# Antibody variants against a bacterial KTSC domain-containing protein

The target was a bacterial KTSC domain-containing protein. An antibody Fv was modelled against a site formed by its helices and neighboring loops. All structures and binding outcomes described here were computed, not measured.

Target: MPRMQPVESSSIEAVGFEPTRNELTVRFVGGGTYVYGMVPRSVFDDLLAAESKGRFVNQRIKPRYPFRKA

Starting Fv: VH: EVQLVESGGGLVQPGGSLRLSCAASGFTFSSSFMNWVRQAPGKGLEWVGEITSGSNDATTHYAESVKGRFTISRDDSKNSLYLQMNSLKTEDTAVYYCARPPGSGSGSGSDGYDVDPWGQGTTVTVSS VL: DIVMTQTPLSLSVTPGQPASISCKSSQSLTDSDGDIYLNWVLQKPGQSPQRLIYEGSKRSSGVPDRFSGSGSGTDFTLKISRVEAEDVGVYYCMQDLKFWTFGQGTKLEIK

Predicted starting complex, target first:
């Protein structure tokens, strides 16, 4: 499990990135934790810089990367 | 000052190949997802595909009409986006635009969702 | 795939009069946080497309106040409070939640 860092978001509690696997982990408000595969490091960096992390995840992560519930 | 400039269009026979380029400036290209959009003569806009950020790890997605025939790539060192078009059909005749999605490249908070750069387009004609 | 349907496909407006364009999507473009993934794009004759409205209602830089977007869920509207000659062109709605999908376009003409 990658190190999780808390973020300011109404829908996301914390995110983490495993660079050796290109895996993004998102813990959502409300309990769900999801692992997204094949995510470039630069996309994770963009997520951290995004004004709305919830919008970023919905628009740029969810439709593009395979995922599993953790 | 954000600019996108497409090039490489031309006349090509069915079954042929062509490579389009898009030169980007005025924003952090390496942090931006990029899209190709086309417009057949007298028709509406049609999304062709995208490439994510992440140079060697970037992923691509395509409209069904071009999947398997078109390949999007990028060279972040040259601030350039490419569209390789193979097995061209007359239906691929169009003006091709590169476009940046809103919010792409907004690393320092200056490029929010209110910026919408489109290039001028490059024309591809597929005809016998 | 998310399908976008525009009405009308064409409209002719006397200068100074209002205009309204409707766009329907096959899936909700509003998430549980209230974020909206609907855009309006204008292509003037002989020009490249330009984004007018993003996030359902926010005007892009340089877009006049007479353009306004509204709606949520699957139903969205672009309004022009007073049409000017420079507003002629084709207006597209576009979703950017799951990749990009454009509506068919609405041609605005001056009569």
């Amino acid at each position: 499990m990658p190190r999780m860092q808390p973020v300011e978001s109404s829908s996301i509690e914390a995110v983490g990135f495993e660079p050796t696997r290109n895996e993004l982990t998102v813990r959502f408000v409300g309990g769900g934790t999801y692992v997204y595969g094949m995510v470039p490091r630069s996309v994770f960096d963009d997520l951290l810089a995004a004004e709305s992390k919830g919008r970023f995840v919905n628009q740029r992560i969810k439709p593009r990367y395979p995922f599993r519930k953790a | 000052e954000v600019q996108l400039v497409e090039s490489g269009g031309g006349l090509v026979q069915p079954g042929g190949s062509l490579r389009l380029s898009c030169a980007a400036s005025g924003f952090t290209f390496s942090s931006s997802f990029m899209n190709w959009v086309r417009q057949a003569p007298g028709k509406g806009l049609e999304w062709v595909g995208e490439i994510t950020s992440g140079s060697n790890d970037a992923t691509t997605h395509y409209a069904e009409s071009v999947k398997g025939r078109f390949t999007i790539s990028r060279d972040d060192s040259k601030n350039s986006l490419y569209l390789q078009m193979n097995s061209l059909k007359t239906e691929d005749t169009a003006v091709y635009y590169c476009a940046r999605p809103p919010g792409s490249g907004s690393g320092s908070g200056s490029d929010g969702y209110d910026v919408d750069p489109w290039g001028q387009g490059t024309t591809v004609t597929v005809s016998s | 795939d998310i399908v976008m349907t525009q009405t009308p496909l064409s409209l002719s407006v006397t200068p100074g009069q209002p205009a309204s364009i409707s766009c329907k999507s096959s899936q909700s473009l509003t998430d549980s946080d209230g974020d909206i993934y609907l855009n309006w794009v204008l292509q003037k004759p002989g020009q490249s497309p330009q984004r007018l409205i993003y996030e359902g209602s926010k005007r892009s830089s340089g877009v006049p106040d007479r353009f306004s977007g509204s709606g949520s869920g699957t139903d969205f509207t672009l309004k022009i409070s007073r049409v000017e000659a420079e507003d002629v062109g084709v207006y597209y709605c576009m979703q950017d939640l799951k990749f990009w999908t454009f509506g068919q376009g609405t041609k605005l003409e001056i009569k």

H: and L: mark heavy- and light-chain residues, numbered sequentially along each chain; target residues have no prefix. Each mutant was made from and compared with the current lead, initially the starting Fv.

## The interface edges and contacts around R55

The first mutant combined H:A58L, H:G107R, L:D35W and L:F99W. H:A58 had no steady contact, H:G107 grazed A49, L:D35 grazed S52 and R55, and L:F99 lay against R64. The predicted effect was negative. No reliable complex emerged, leaving the cause unresolved.

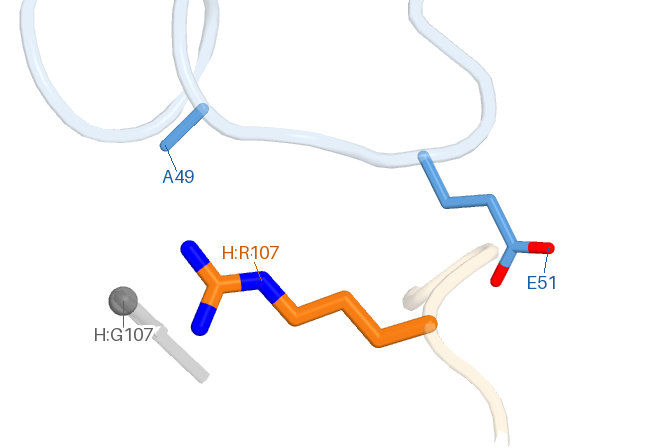
H:G107R near A49 and E51, overlaid on the earlier pose, with the old side chain gray, the new orange and target residues blue. In every panel, a dashed line is a polar contact in that particular model; the text counts only contacts that most of the models share.

H:D57K and H:Y113E replaced an aspartate resting on P40 and a tyrosine that packed against and hydrogen-bonded to R55. Together they were predicted to diminish binding. The binding geometry was uncertain, and losing either contact could have mattered.

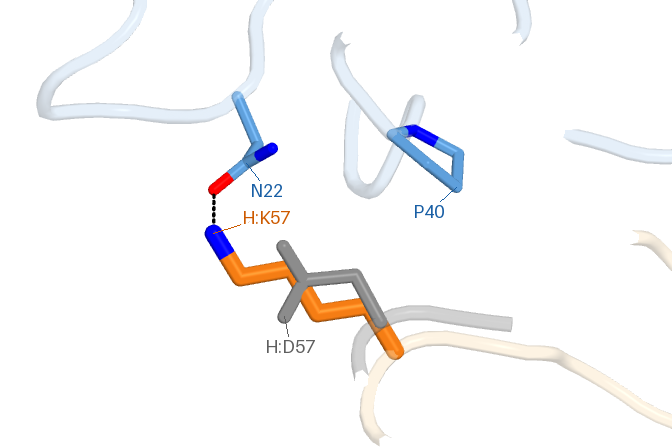
H:D57K with N22 and P40.

L:Y37R removed a ring that contacted R55 and Q59 and hydrogen-bonded to N58. Its predicted effect was negative, with no dependable pose. Arginine probably fitted the ring's space poorly and may have repelled R55.

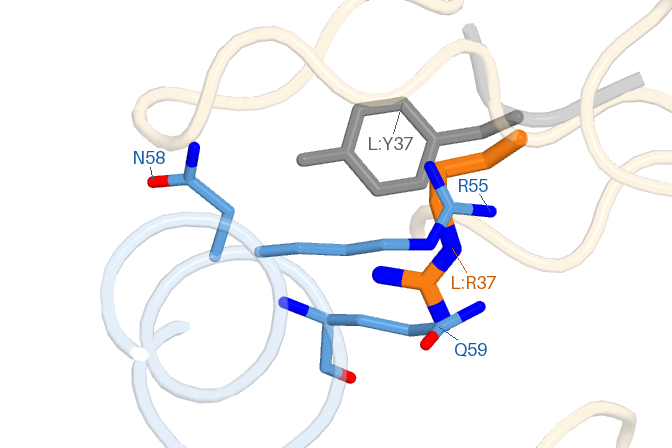
L:Y37R overlaid beside R55, N58 and Q59.

L:D96F altered a residue with two hydrogen bonds to Q59, one involving backbone. This was predicted to diminish binding. The Fv could not be placed reliably, perhaps because phenylalanine brought nonpolar bulk to a polar contact.

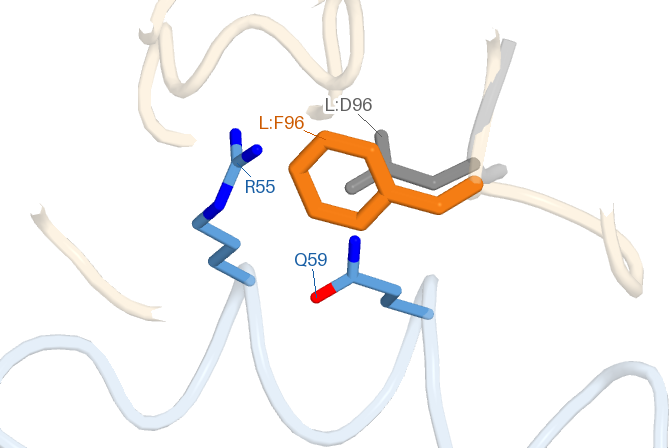
L:D96F overlaid beside R55 and Q59.

H:E50A and L:Y37A shortened the salt-bridge partner of R64 and the tyrosine contacting R55, N58 and Q59. The pair had a negative predicted effect. No clear pose remained, and the two losses could not be separated.

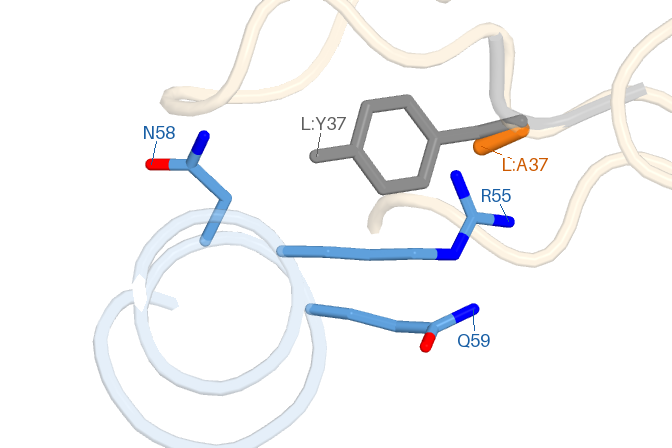
L:Y37A overlaid beside R55, N58 and Q59.

## The surface around D46, R60 and R64

H:T59Y enlarged a residue that only brushed M38 and Y65. Predicted binding was essentially unchanged. Tyrosine packed against M38, R64 and Y65, but the added contact brought no evident benefit and was not kept.

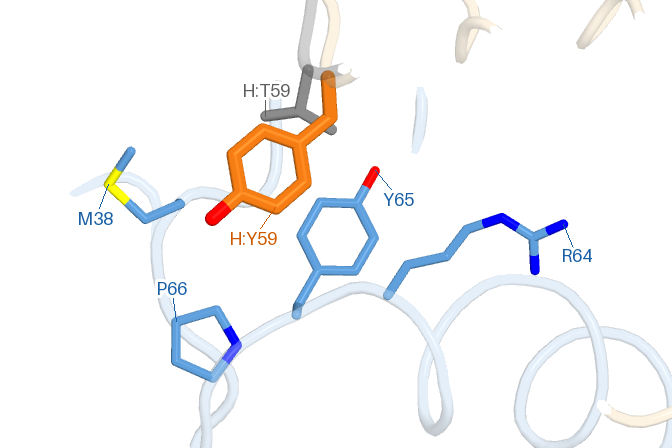
H:T59Y with M38, R64, Y65 and P66.

H:F33V, H:T52V, H:S53R and H:S104L came together. H:F33 had packed against V43, R60 and R64, and H:S53 had hydrogen-bonded to S42 and D46; the other two made only glancing contacts. The predicted effect was neutral, and the starting Fv remained the current lead. H:R53 formed a salt bridge with D46 and H:L104 met R55, Q59 and R60, while H:V33 retained only R60. Gains and losses may have cancelled.

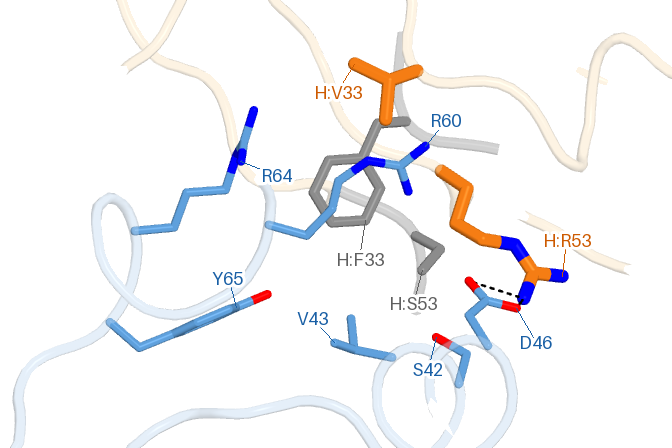
H:S53R and H:F33V with S42, V43, D46, R60, R64 and Y65.

H:F33W enlarged the ring on V43, R60 and R64, while L:E55Y replaced a glutamate lying against R55. This mutant was predicted to boost binding greatly and became the current lead. H:W33 kept the packing and added a hydrogen bond to D46, which phenylalanine's ring cannot donate. L:Y55 still contacted R55, and H:D57 gained hydrogen bonds to S42. The indole offered a plausible explanation, although neither change was tested alone.

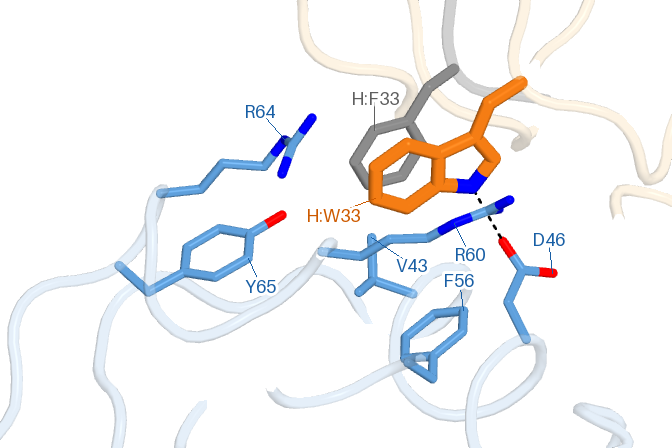
H:F33W with V43, D46, F56, R60, R64 and Y65.

H:S31Y and L:D96H replaced a serine grazing D46 and the aspartate holding a backbone hydrogen bond with Q59. The predicted effect was strongly negative. No trustworthy pose was obtained, though either larger ring could have crowded the interface.

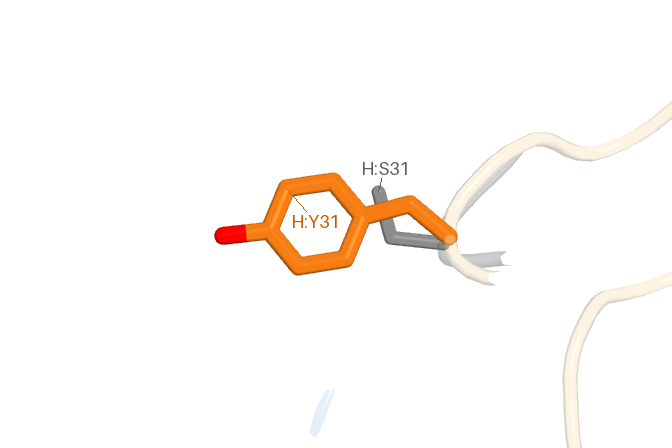
H:S31Y overlaid on the earlier pose, with no target residue close enough to draw.

H:S104F changed a CDR-H3 serine that scarcely reached R60. It was predicted to boost binding and was carried forward. Phenylalanine settled against F56 and R60, probably burying nonpolar surface that serine was too small to cover.

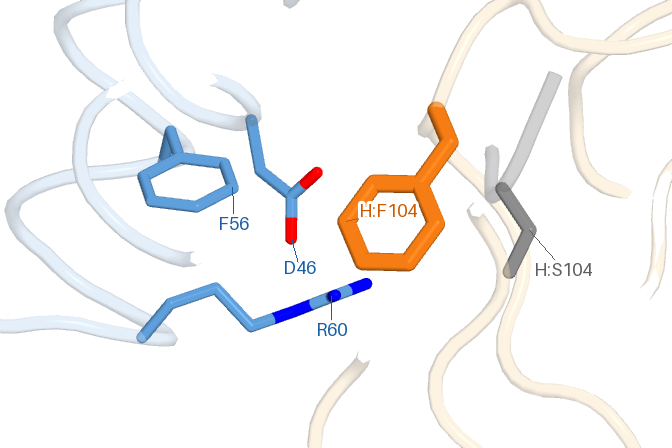
H:S104F with D46, F56 and R60.

## Contacts around P40, F56 and N58

The next mutant carried H:S53R, H:D57N, H:F104L and L:Y37F. H:S53 had hydrogen-bonded to D46, while H:D57 had touched P40 and bonded to S42 and the backbone of R41 and S42. H:F104 had covered F56 and R60, and L:Y37 had engaged N58 and Q59. The predicted effect was negative. H:R53 formed a salt bridge with D46 and H:L104 kept both partners, but H:N57 merely grazed P40 and L:F37 lacked the N58 bond. The lost hydrogen bonds may have outweighed the salt bridge.

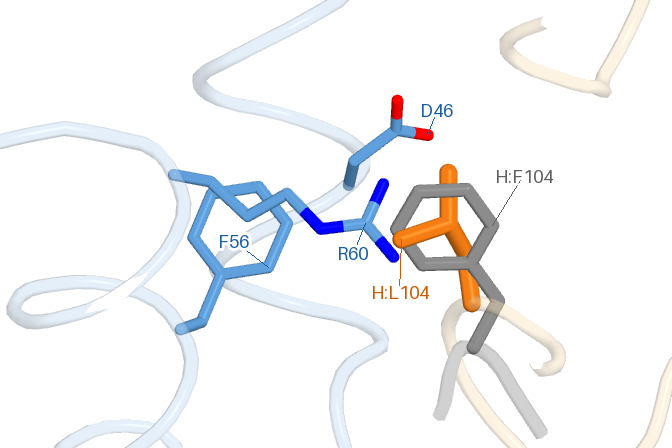
H:F104L with D46, F56 and R60.

H:F104G and L:Y37F removed the ring on F56 and R60 and the hydroxyl bonded to N58. They were predicted to diminish binding sharply, leaving no reliable pose. Because the preceding mutant had held a pose with L:F37, the missing H:104 side chain was a plausible but unproven cause.

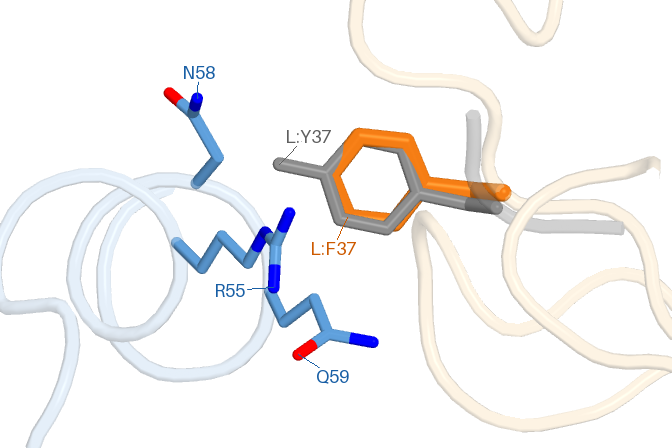
L:Y37F overlaid beside R55, N58 and Q59.

L:Y55M and L:F99S replaced two aromatics, the first packed against and hydrogen-bonded to R55, the second resting on R64. A strongly negative predicted effect followed. The complex was poorly defined, possibly because flat rings suited these arginines better.

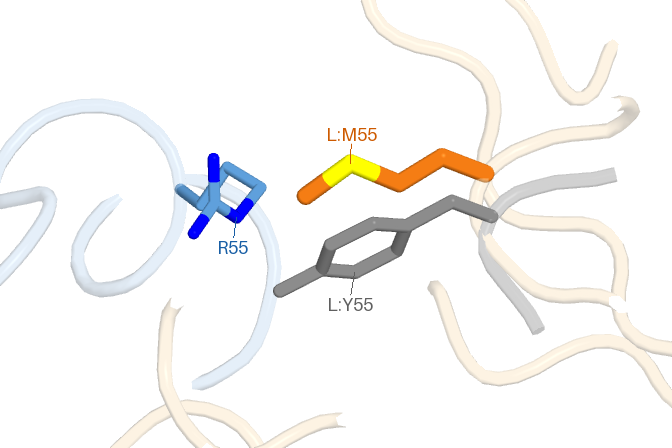
L:Y55M with R55.

H:S53R, H:D57V, L:Y37R and L:D96H altered hydrogen-bond partners of D46, S42, N58 and Q59, respectively. The combination was predicted to diminish binding greatly. Without a dependable pose, no single change could be blamed.

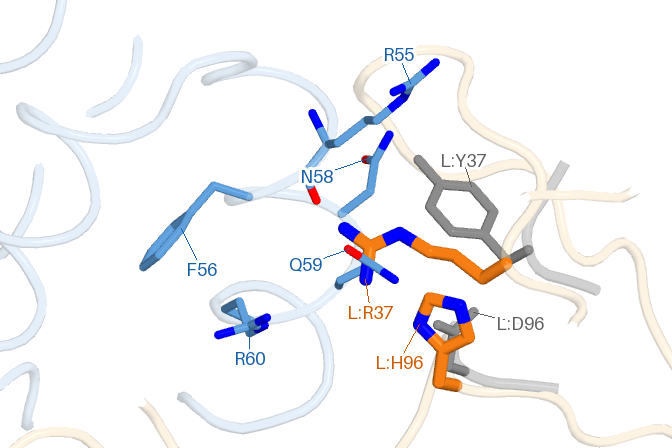
L:Y37R and L:D96H overlaid beside R55, F56, N58, Q59 and R60.

L:D31N converted an aspartate hydrogen-bonded to N58 into its neutral amide. The predicted effect was strongly negative, and the Fv's placement became uncertain. As the two residues are similar in size, the negative charge or the second acceptor oxygen probably mattered.

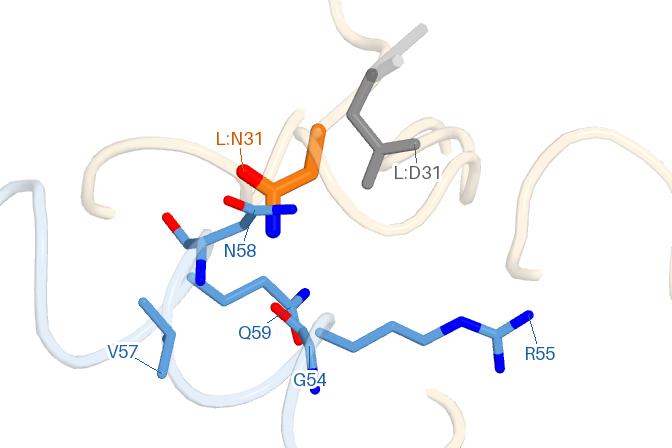
L:D31N overlaid beside G54, R55, V57, N58 and Q59.

H:D57L replaced the aspartate that rested on P40 and bonded to R41 and S42. It was predicted to diminish binding. Leucine only brushed P40, and H:T52 lost contact with V43, although H:S53 and H:F104 gained hydrogen bonds. Aspartate likely suited the start of this helix, where exposed backbone amides favor an acceptor.

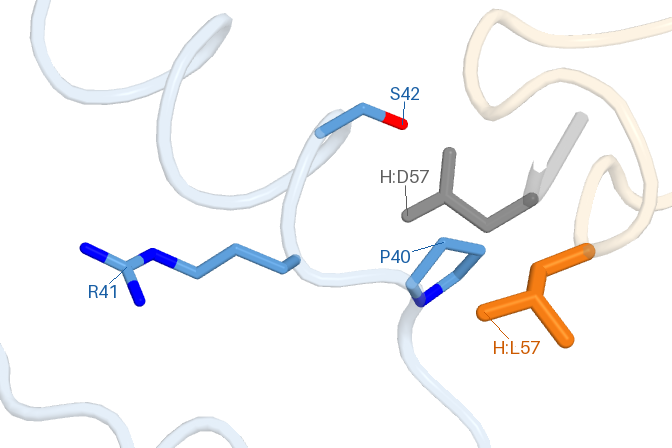
H:D57L with P40, R41 and S42.

## CDR-L1, CDR-H3 and neighboring loops

H:D57T changed the same aspartate, alongside L:D31F, L:D33L and L:L97I. L:D31 and L:D33 had hydrogen-bonded to N58 and S11, respectively, and L:L97 had packed against N58. The predicted effect was strongly negative. H:T57 kept only a bond to S42, L:F31 grazed N58, L:L33 lay against S10 and S11, and L:I97 met N58 and Q59. Nonpolar contact apparently substituted poorly for hydrogen bonds.

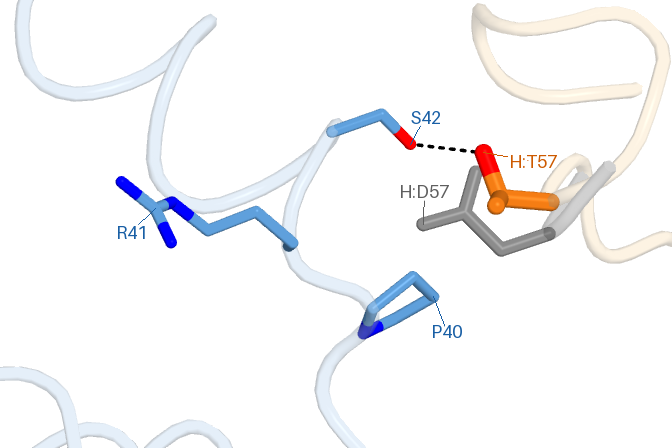
H:D57T with P40, R41 and S42.

H:G103P, H:G107E and H:G112L replaced glycines lacking steady target contacts, while L:Y55E reverted the tyrosine that packed against and bonded to R55. The predicted effect was positive, making this the current lead. The new heavy-chain residues made no steady contacts either. L:E55 still touched R55, H:F104 gained a backbone-to-backbone hydrogen bond with E51, L:F99 reached P63, and L:D35 lost a salt bridge with R55. Contacts at the changed positions did not explain the gain; replacing glycines may have steadied CDR-H3.

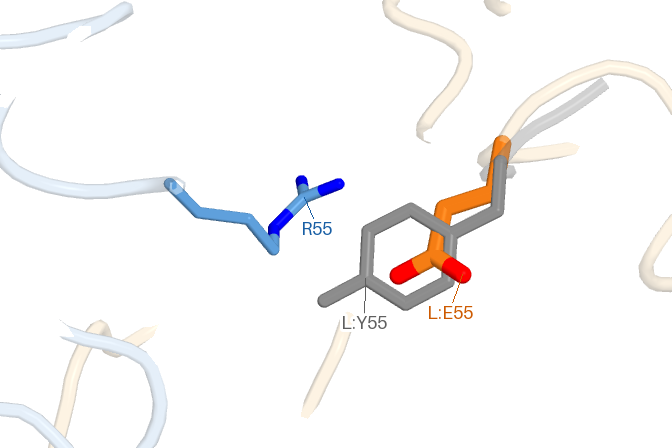
L:Y55E with R55.

## The complete interface

That mutant was the best overall, with far stronger predicted binding than the starting Fv and a confidently modelled interface. It differed from the start by H:F33W, H:G103P, H:S104F, H:G107E and H:G112L.

Final Fv: VH: EVQLVESGGGLVQPGGSLRLSCAASGFTFSSSWMNWVRQAPGKGLEWVGEITSGSNDATTHYAESVKGRFTISRDDSKNSLYLQMNSLKTEDTAVYYCARPPPFGSESGSDLYDVDPWGQGTTVTVSS VL: DIVMTQTPLSLSVTPGQPASISCKSSQSLTDSDGDIYLNWVLQKPGQSPQRLIYEGSKRSSGVPDRFSGSGSGTDFTLKISRVEAEDVGVYYCMQDLKFWTFGQGTKLEIK

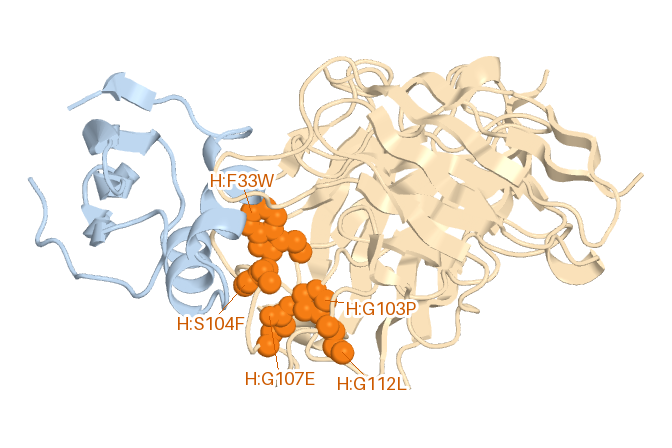
The final complex, with the target pale blue, the Fv pale orange and side chains differing from the start as orange spheres.

The predictions favored aromatic packing around R60, bordered by specific polar contacts. Phenylalanine at H:104, the only change beneficial when tested alone, ultimately covered D46, A50, F56 and R60. Tryptophan at H:33, introduced in a pair, spanned V43, R60 and R64 while bonding to D46. Single changes also supported tyrosine at L:37 and aspartates at L:31, L:96 and H:57, the latter three facing N58, Q59 and R41–S42. Support for glutamate at H:50 and phenylalanine at L:99 beside R64, and for fewer glycines in CDR-H3, came only from combinations.

The predictions argued against arginine at L:37, hydrophobic replacements for the hydrogen-bonding aspartates, and even asparagine at L:31. Extra packing at H:59 offered no predicted advantage.